Designing a minibinder against a metallo-beta-lactamase domain

A lone methionine sits among the phenylalanines of the site we are looking at, a set of hydrophobic strands bordered by loops. Our target is a bacterial metallo-beta-lactamase domain-containing protein, and our binder has 63 residues. Every structure and effect here is a model's prediction, untested by experiment.

Here is the target: MPNVSEGIAYQGEETLTVGPFRIQFMKTIHPVPCYAMRFEEINTGKVFVFGADSAYLPAFVPFVKEADLFLADTNLFNGNEGHPAHMTAAEVGSIAEAGEVKGLVLTHLPQKGDLNVLLEQARAAAPSVAVSLAAKHRIITI

And here is the starting binder: MIEEIKEQLSEALKKAPSDPSVRKIKLEFDEDDPDDLTFYFANGSSIELLLDSGGVQAVRVKS

Folding the sequences together gives this model.
Amino acid sequence: MPNVSEGIAYQGEETLTVGPFRIQFMKTIHPVPCYAMRFEEINTGKVFVFGADSAYLPAFVPFVKEADLFLADTNLFNGNEGHPAHMTAAEVGSIAEAGEVKGLVLTHLPQKGDLNVLLEQARAAAPSVAVSLAAKHRIITI
Amino acid sequence: MIEEIKEQLSEALKKAPSDPSVRKIKLEFDEDDPDDLTFYFANGSSIELLLDSGGVQAVRVKS
Repeated sequence: MPNVSEGIAYQGEETLTVGPFRIQFMKTIHPVPCYAMRFEEINTGKVFVFGADSAYLPAFVPFVKEADLFLADTNLFNGNEGHPAHMTAAEVGSIAEAGEVKGLVLTHLPQKGDLNVLLEQARAAAPSVAVSLAAKHRIITI
Repeated sequence: MIEEIKEQLSEALKKAPSDPSVRKIKLEFDEDDPDDLTFYFANGSSIELLLDSGGVQAVRVKS
């Protein structure tokens, strides 16, 4: 029986297909409920992932697998691993490297400290990935 | 909450043209957080989504 009226209750990592995109969701680890989103452009296979606010979560690795772009909450310098709400440069870099992402954008940056150090720390954990910082006025073409 | 986000995304992206090929995706930041996401289609039309606070907590449609 065709079940158009069976509207799928999307739960966690379920898929939504609409317009040019297939979209997957993953609940992150954060005091306020947040969801990461994986957008796949159907016609090209291009993938970008919005990581949202999150502590480290091993499930990020398969979720970001082969993404062309991953935007990740990188609020902490190395040495603060295991924070309950955010990730360090090493944690984010390790996800991106293991996930084989092409580009990683560090977002939700630390309020103090040298952001060039943050960038170097992420690059050390993700030597195969093009890593950059979020910035106002930055335009990313996918 | 997730169902609301899915509905907002569906409403926005259903307006994509019949040839939904995306020519360009423009992502802008409010300082260091993603804020504005615009899809430009091959026919010259576009769809703009507003993002909230450090990730996807809500989606807004801008026509």

That methionine is target M37, and F21, F25, F48 and F50 belong to the same surface. The binder covers it with a helix and a sheet. Each round makes substitutions in the parent, the best design so far.

1. We begin with S53T, at a loop serine that grazes target D53. If we apply it, binding is predicted to go up, so it is carried forward. The threonine has no lasting contact, although binder L37 now meets target F48. Its branched side chain may steady the loop.

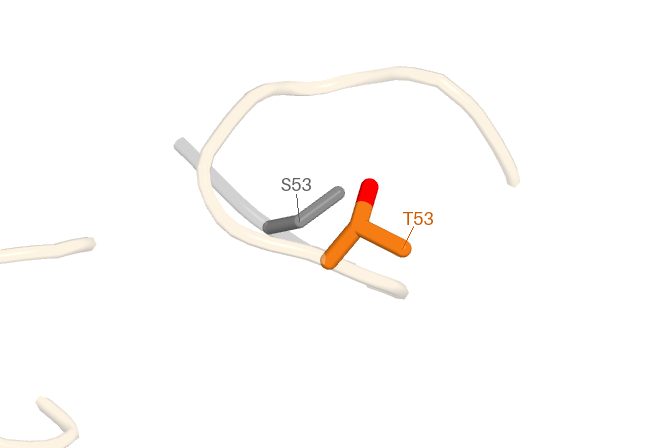
S53T, with the old side chain gray and the new one orange; target residues, blue in other close-ups, are too distant to appear. Throughout, dashed lines are the polar contacts of just the one model drawn; the description keeps to bonds found in a majority of the models.

2. D19K reverses the charge of a loop aspartate with no regular partner. Modeling suggests that the binder loses affinity, and the parent stands. The lysine only brushes target N43, while binder L27 and F29 lose hydrophobic contacts, a possible indirect cost.

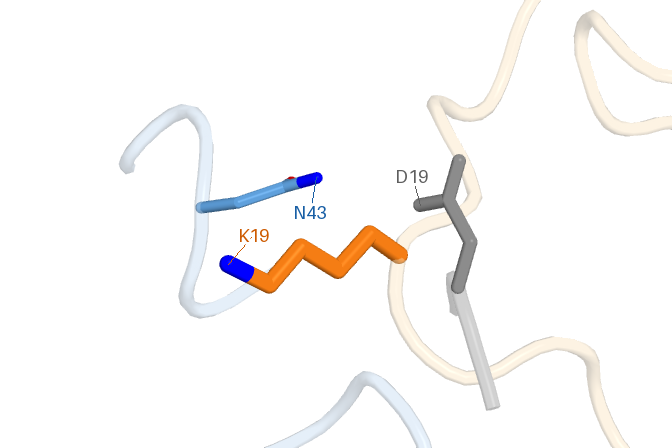
D19K beside target N43.

3. Now we evaluate K6L/L9F/L13I in the helix. Binder K6 forms a salt bridge with target E14 and touches F25, L9 meets target L16 and F25, and L13 meets target V18 and F21. This binder is predicted to bind far more weakly than the parent. All three new residues find hydrophobic partners, but the salt bridge goes, and binder L27 and L37 leave target F50. Repacking the helix may displace the sheet.

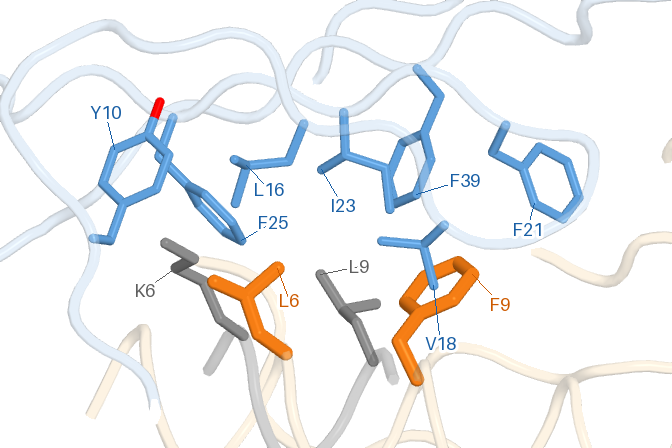
L9F and K6L among target Y10, L16, V18, F21, I23, F25 and F39.

4. K6R changes only the lysine that contacts target E14 and F25. The variant's computed affinity decreases sharply. Arginine keeps both contacts, yet the binder's sheet loses packing against target F48 and F50. Charge alone seems insufficient here; side-chain shape probably matters too.

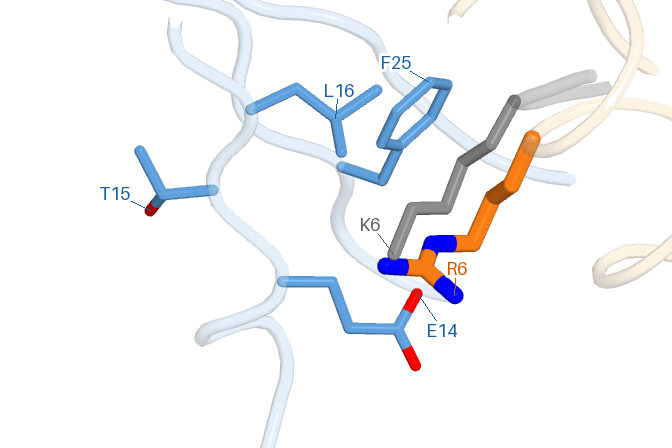
K6R with target E14, T15, L16 and F25.

5. E3R/L51F replaces a helix glutamate near the like-charged target E14 and a strand leucine resting on target F50. With these applied, binding is expected to go down. The arginine finds no stable partner. The phenylalanine reaches target M37 as well as F50, but binder L27 loses F50, perhaps through crowding.

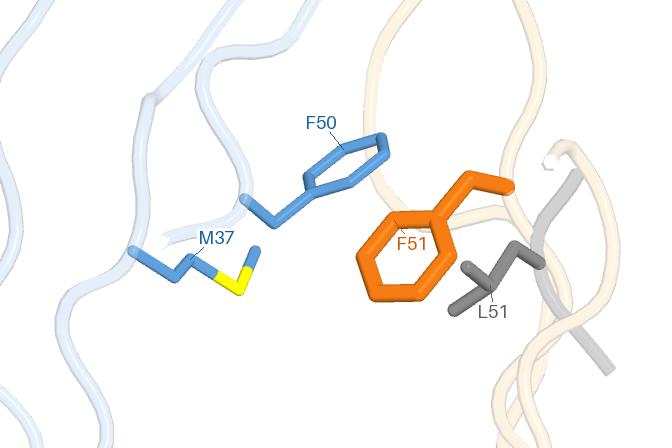
L51F with target M37 and F50.

6. K6R/K24A/T53E alters the salt-bridging lysine, a strand lysine that skims target T141, and the free loop threonine. Modeling suggests a large loss of affinity. The binder shifts, and R6 trades the salt bridge for a hydrogen bond to the backbone of target T15. Binder E53 meets target V32 but approaches the negative D53. Given round 4, K6R is the likeliest cause.

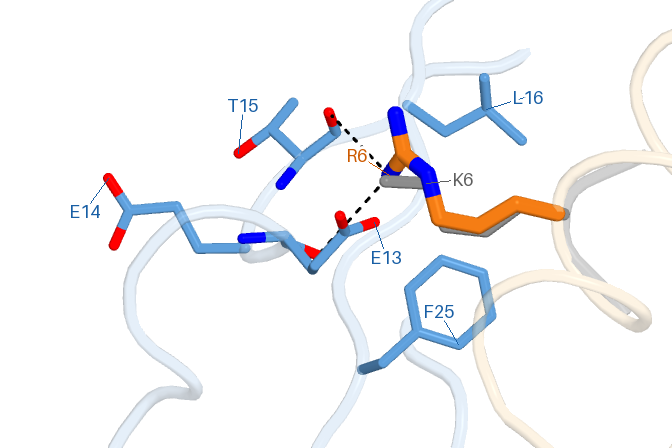
K6R with target E13, E14, T15, L16 and F25.

7. We evaluate P20A/K24A, replacing a loop proline that lies against the target's own P20, and again the lysine near target T141. This binder is predicted to bind more strongly and becomes the parent. Binder A20 just reaches target E41, and A24 skims target I139 through I142. The binder resettles, bringing its I5, L9 and A16 onto target Y35, M37 and P20, respectively. Smaller side chains may permit that seating, though we cannot credit either alone.

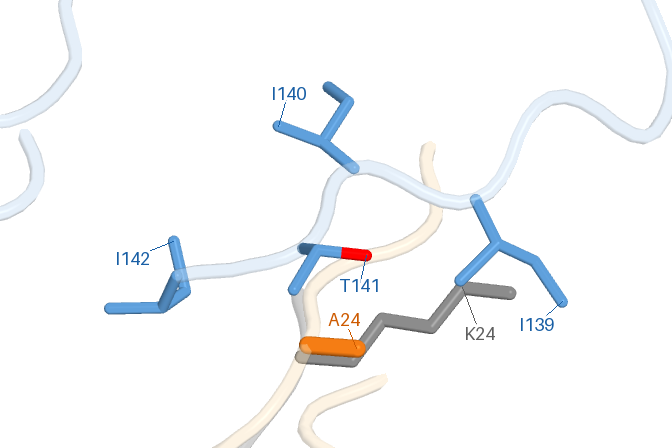
K24A near target I139 through I142, with the old binder laid onto the new pose.

8. In E3R/K26A, the glutamate currently has no consistent contact, while the strand lysine leans on target I139. The variant's predicted affinity decreases steeply. R3 stays unengaged, A26 hardly reaches target R138 and I139, and packing on target Y35 and L69 thins. The lysine's long hydrocarbon stem may be useful against isoleucine.

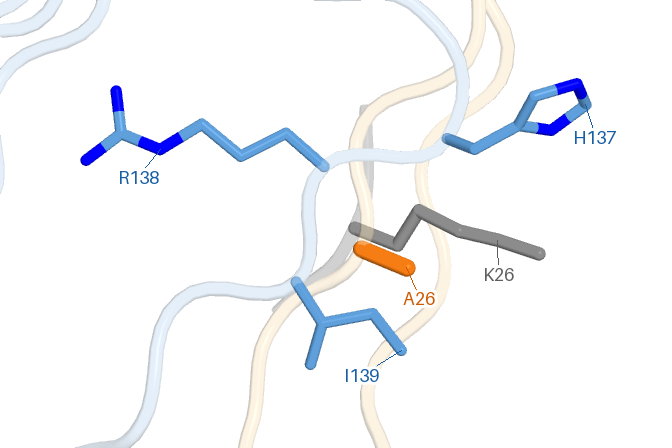
K26A with target H137, R138 and I139.

9. D19K returns on this parent, where the aspartate still lacks a partner. If we apply it, modeled binding goes down. K19 makes a backbone hydrogen bond with target N43, but binder L9 and L51 both leave target M37. That lost burial plausibly outweighs the new bond.

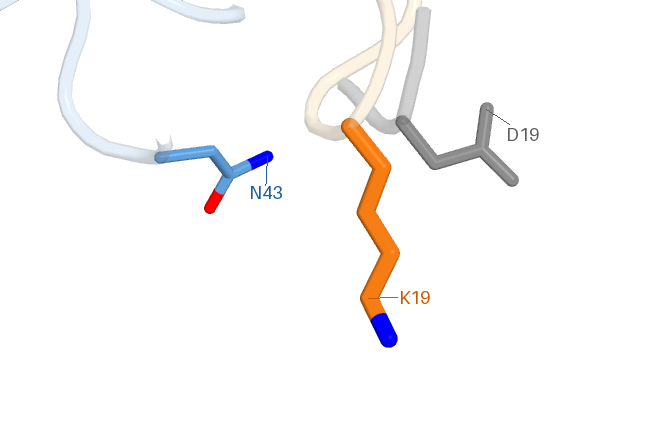
D19K with target N43.

10. I2L/E3R/K26A combines the substitutions of round 8 with one at a helix isoleucine lying against target F25 and Y35. Modeling suggests that the binder loses affinity. Leucine keeps both aromatic partners, R3 remains free, and A26 again falls short of packing against target I139. The shared pair may be responsible.

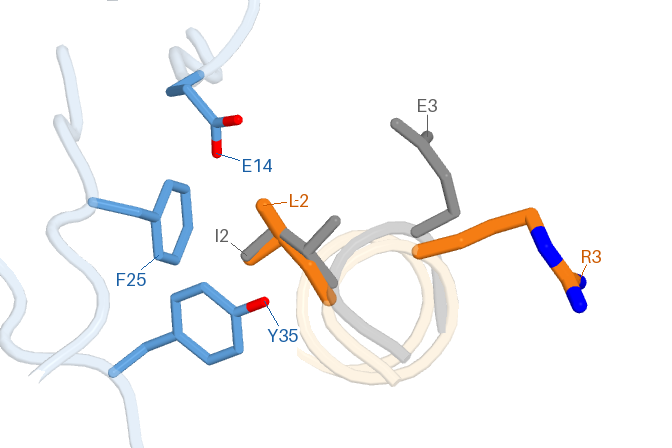
I2L and E3R with target E14, F25 and Y35.

11. We evaluate D35Q, at a strand aspartate on the fringe of target F50. This binder is predicted to bind about as strongly as the parent, which we keep. Glutamine makes no persistent contact, suggesting a peripheral position.

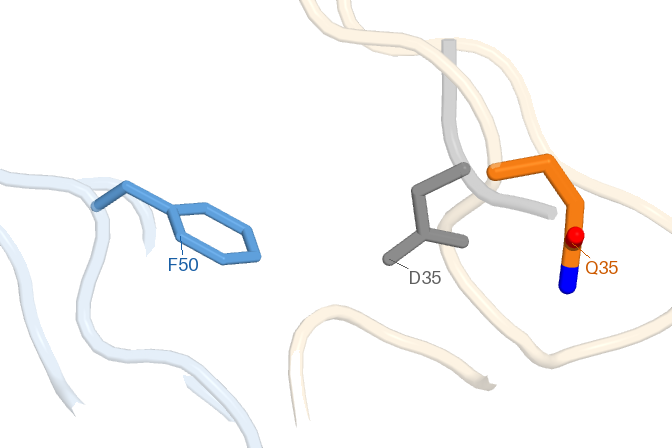
D35Q near target F50.

12. M1S/S21T/F29Y changes a terminal methionine on target P33 and Y35, a loop serine near target E41 and T44, and a strand phenylalanine on target A134. The variant's computed affinity is roughly maintained, and the parent stays. S1 lets go, T21 settles against target E41, and Y29 only brushes the loop around target A134. Small gains and losses may cancel.

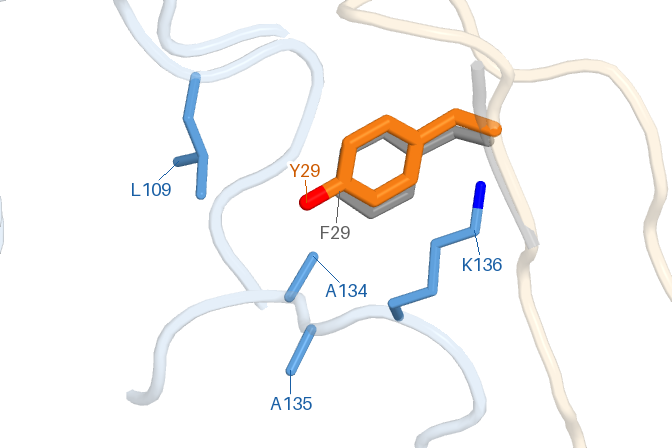
F29Y with target L109, A134, A135 and K136.

13. Consider P17R/R23K/V56A. Binder P17 grazes target P20, and R23 pairs its backbone with target I142. Binder V56 covers target M37 and F50 and bonds to the backbone of Y35. With these applied, binding is predicted to go down. R17 remains marginal and K23 keeps the backbone bond, but A56 disengages. Alanine is probably too short for that hydrophobic patch.

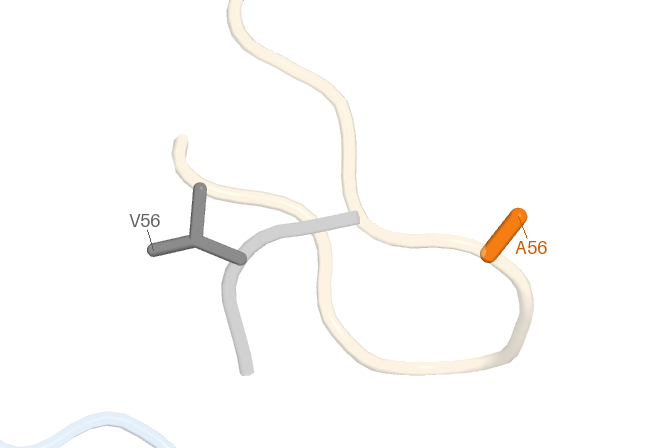
V56A, with the old binder laid onto the new pose and no target residue near enough to draw.

14. L27A/E31R/V56E changes that valine, a strand leucine against target F50, L71 and T107, and a loop glutamate hydrogen-bonded to target Q111. Modeling suggests a large drop in affinity. R31 engages target L109 through Q111, but A27 and E56 make only glancing contacts. Removing two hydrophobic side chains from a greasy surface likely costs more than arginine returns.

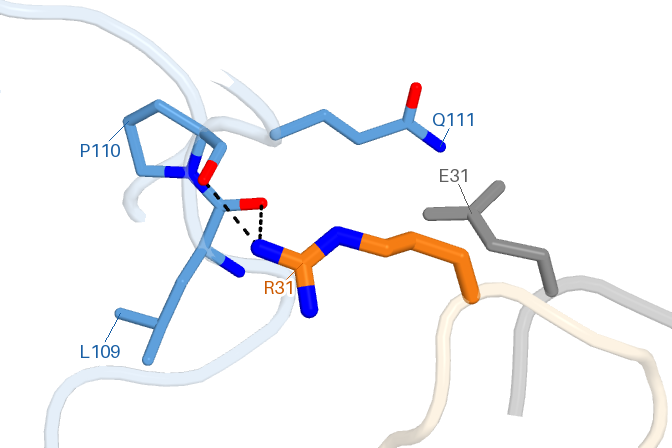
E31R with target L109, P110 and Q111.

15. We evaluate A16I/D19K/T53E, all in loops. The alanine touches target P20, and the other two have no settled partners. This binder is predicted to bind more strongly and becomes the parent. I16 offers target P20 a larger hydrophobic side chain, K19 makes its backbone bond with target N43, and E53 rests against target V32. Since D19K alone twice lowers predicted affinity, the gain probably comes from its companions or from the combination.

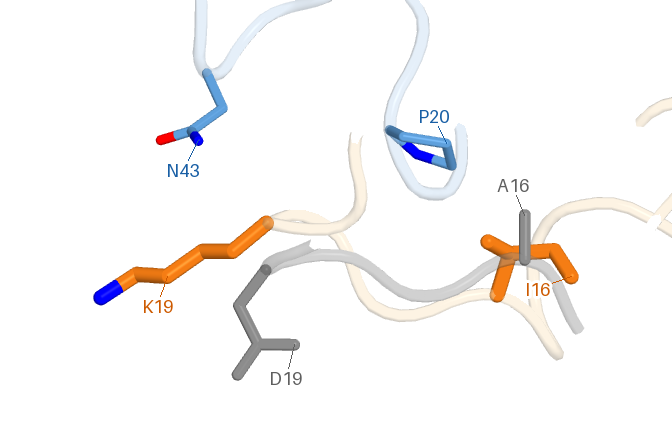
A16I and D19K with target P20 and N43.

16. E3R/K6R replaces the glutamate near target E14 and the lysine that bridges to it. The variant's predicted affinity decreases. R3 holds nothing, while R6 leaves E14 for the backbone of target T15 and lies along L16 and F25. The lost salt bridge may contribute, though round 4 shows that arginine can be costly even with it intact.

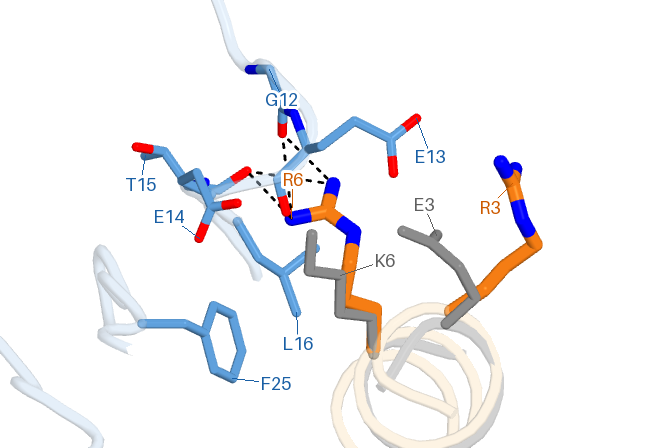
K6R and E3R with target G12 through L16 and F25.

The best design is therefore that of round 15. It carries A16I/D19K/P20A/K24A/S53E relative to the start and is predicted to bind far better, with a confidently modeled interface.

Here is its sequence: MIEEIKEQLSEALKKIPSKASVRAIKLEFDEDDPDDLTFYFANGSSIELLLDEGGVQAVRVKS

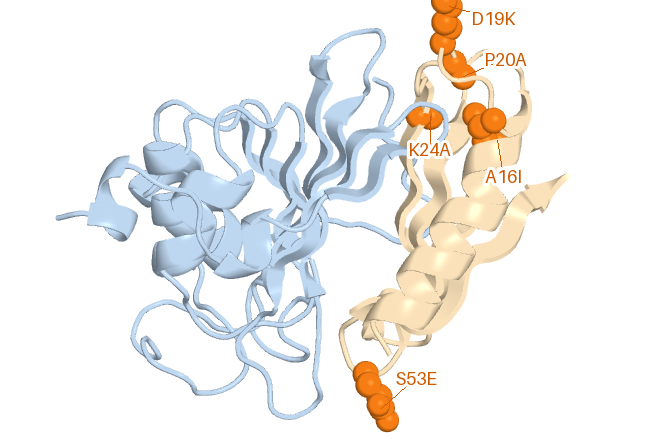
The final complex, with the target pale blue, the binder pale orange, and side chains that differ from the start as orange spheres.

So what does this target want? The predictions favor a hydrophobic center. From the binder's helix, aliphatic I2, L9 and L13 cover target Y35, F25, M37 and F21. From its sheet, I25, L37, L51, V56 and aromatic F39 and F41 cover target F21, M37, F48 and F50. At the edges, the models favor lysine at position 6 opposite target E14, and backbone pairing from binder R23 and I25 to target I142 and I140.

The predicted gains come at the rim, with alanines at binder positions 20 and 24 as a pair, and I16, K19 and E53 as a group. The models argue against K6R, and against D19K by itself. They also disfavor every design that carries E3R, shortens K26 or L27, replaces V56, or puts phenylalanine at position 9 or 51, although those substitutions appear only in combinations.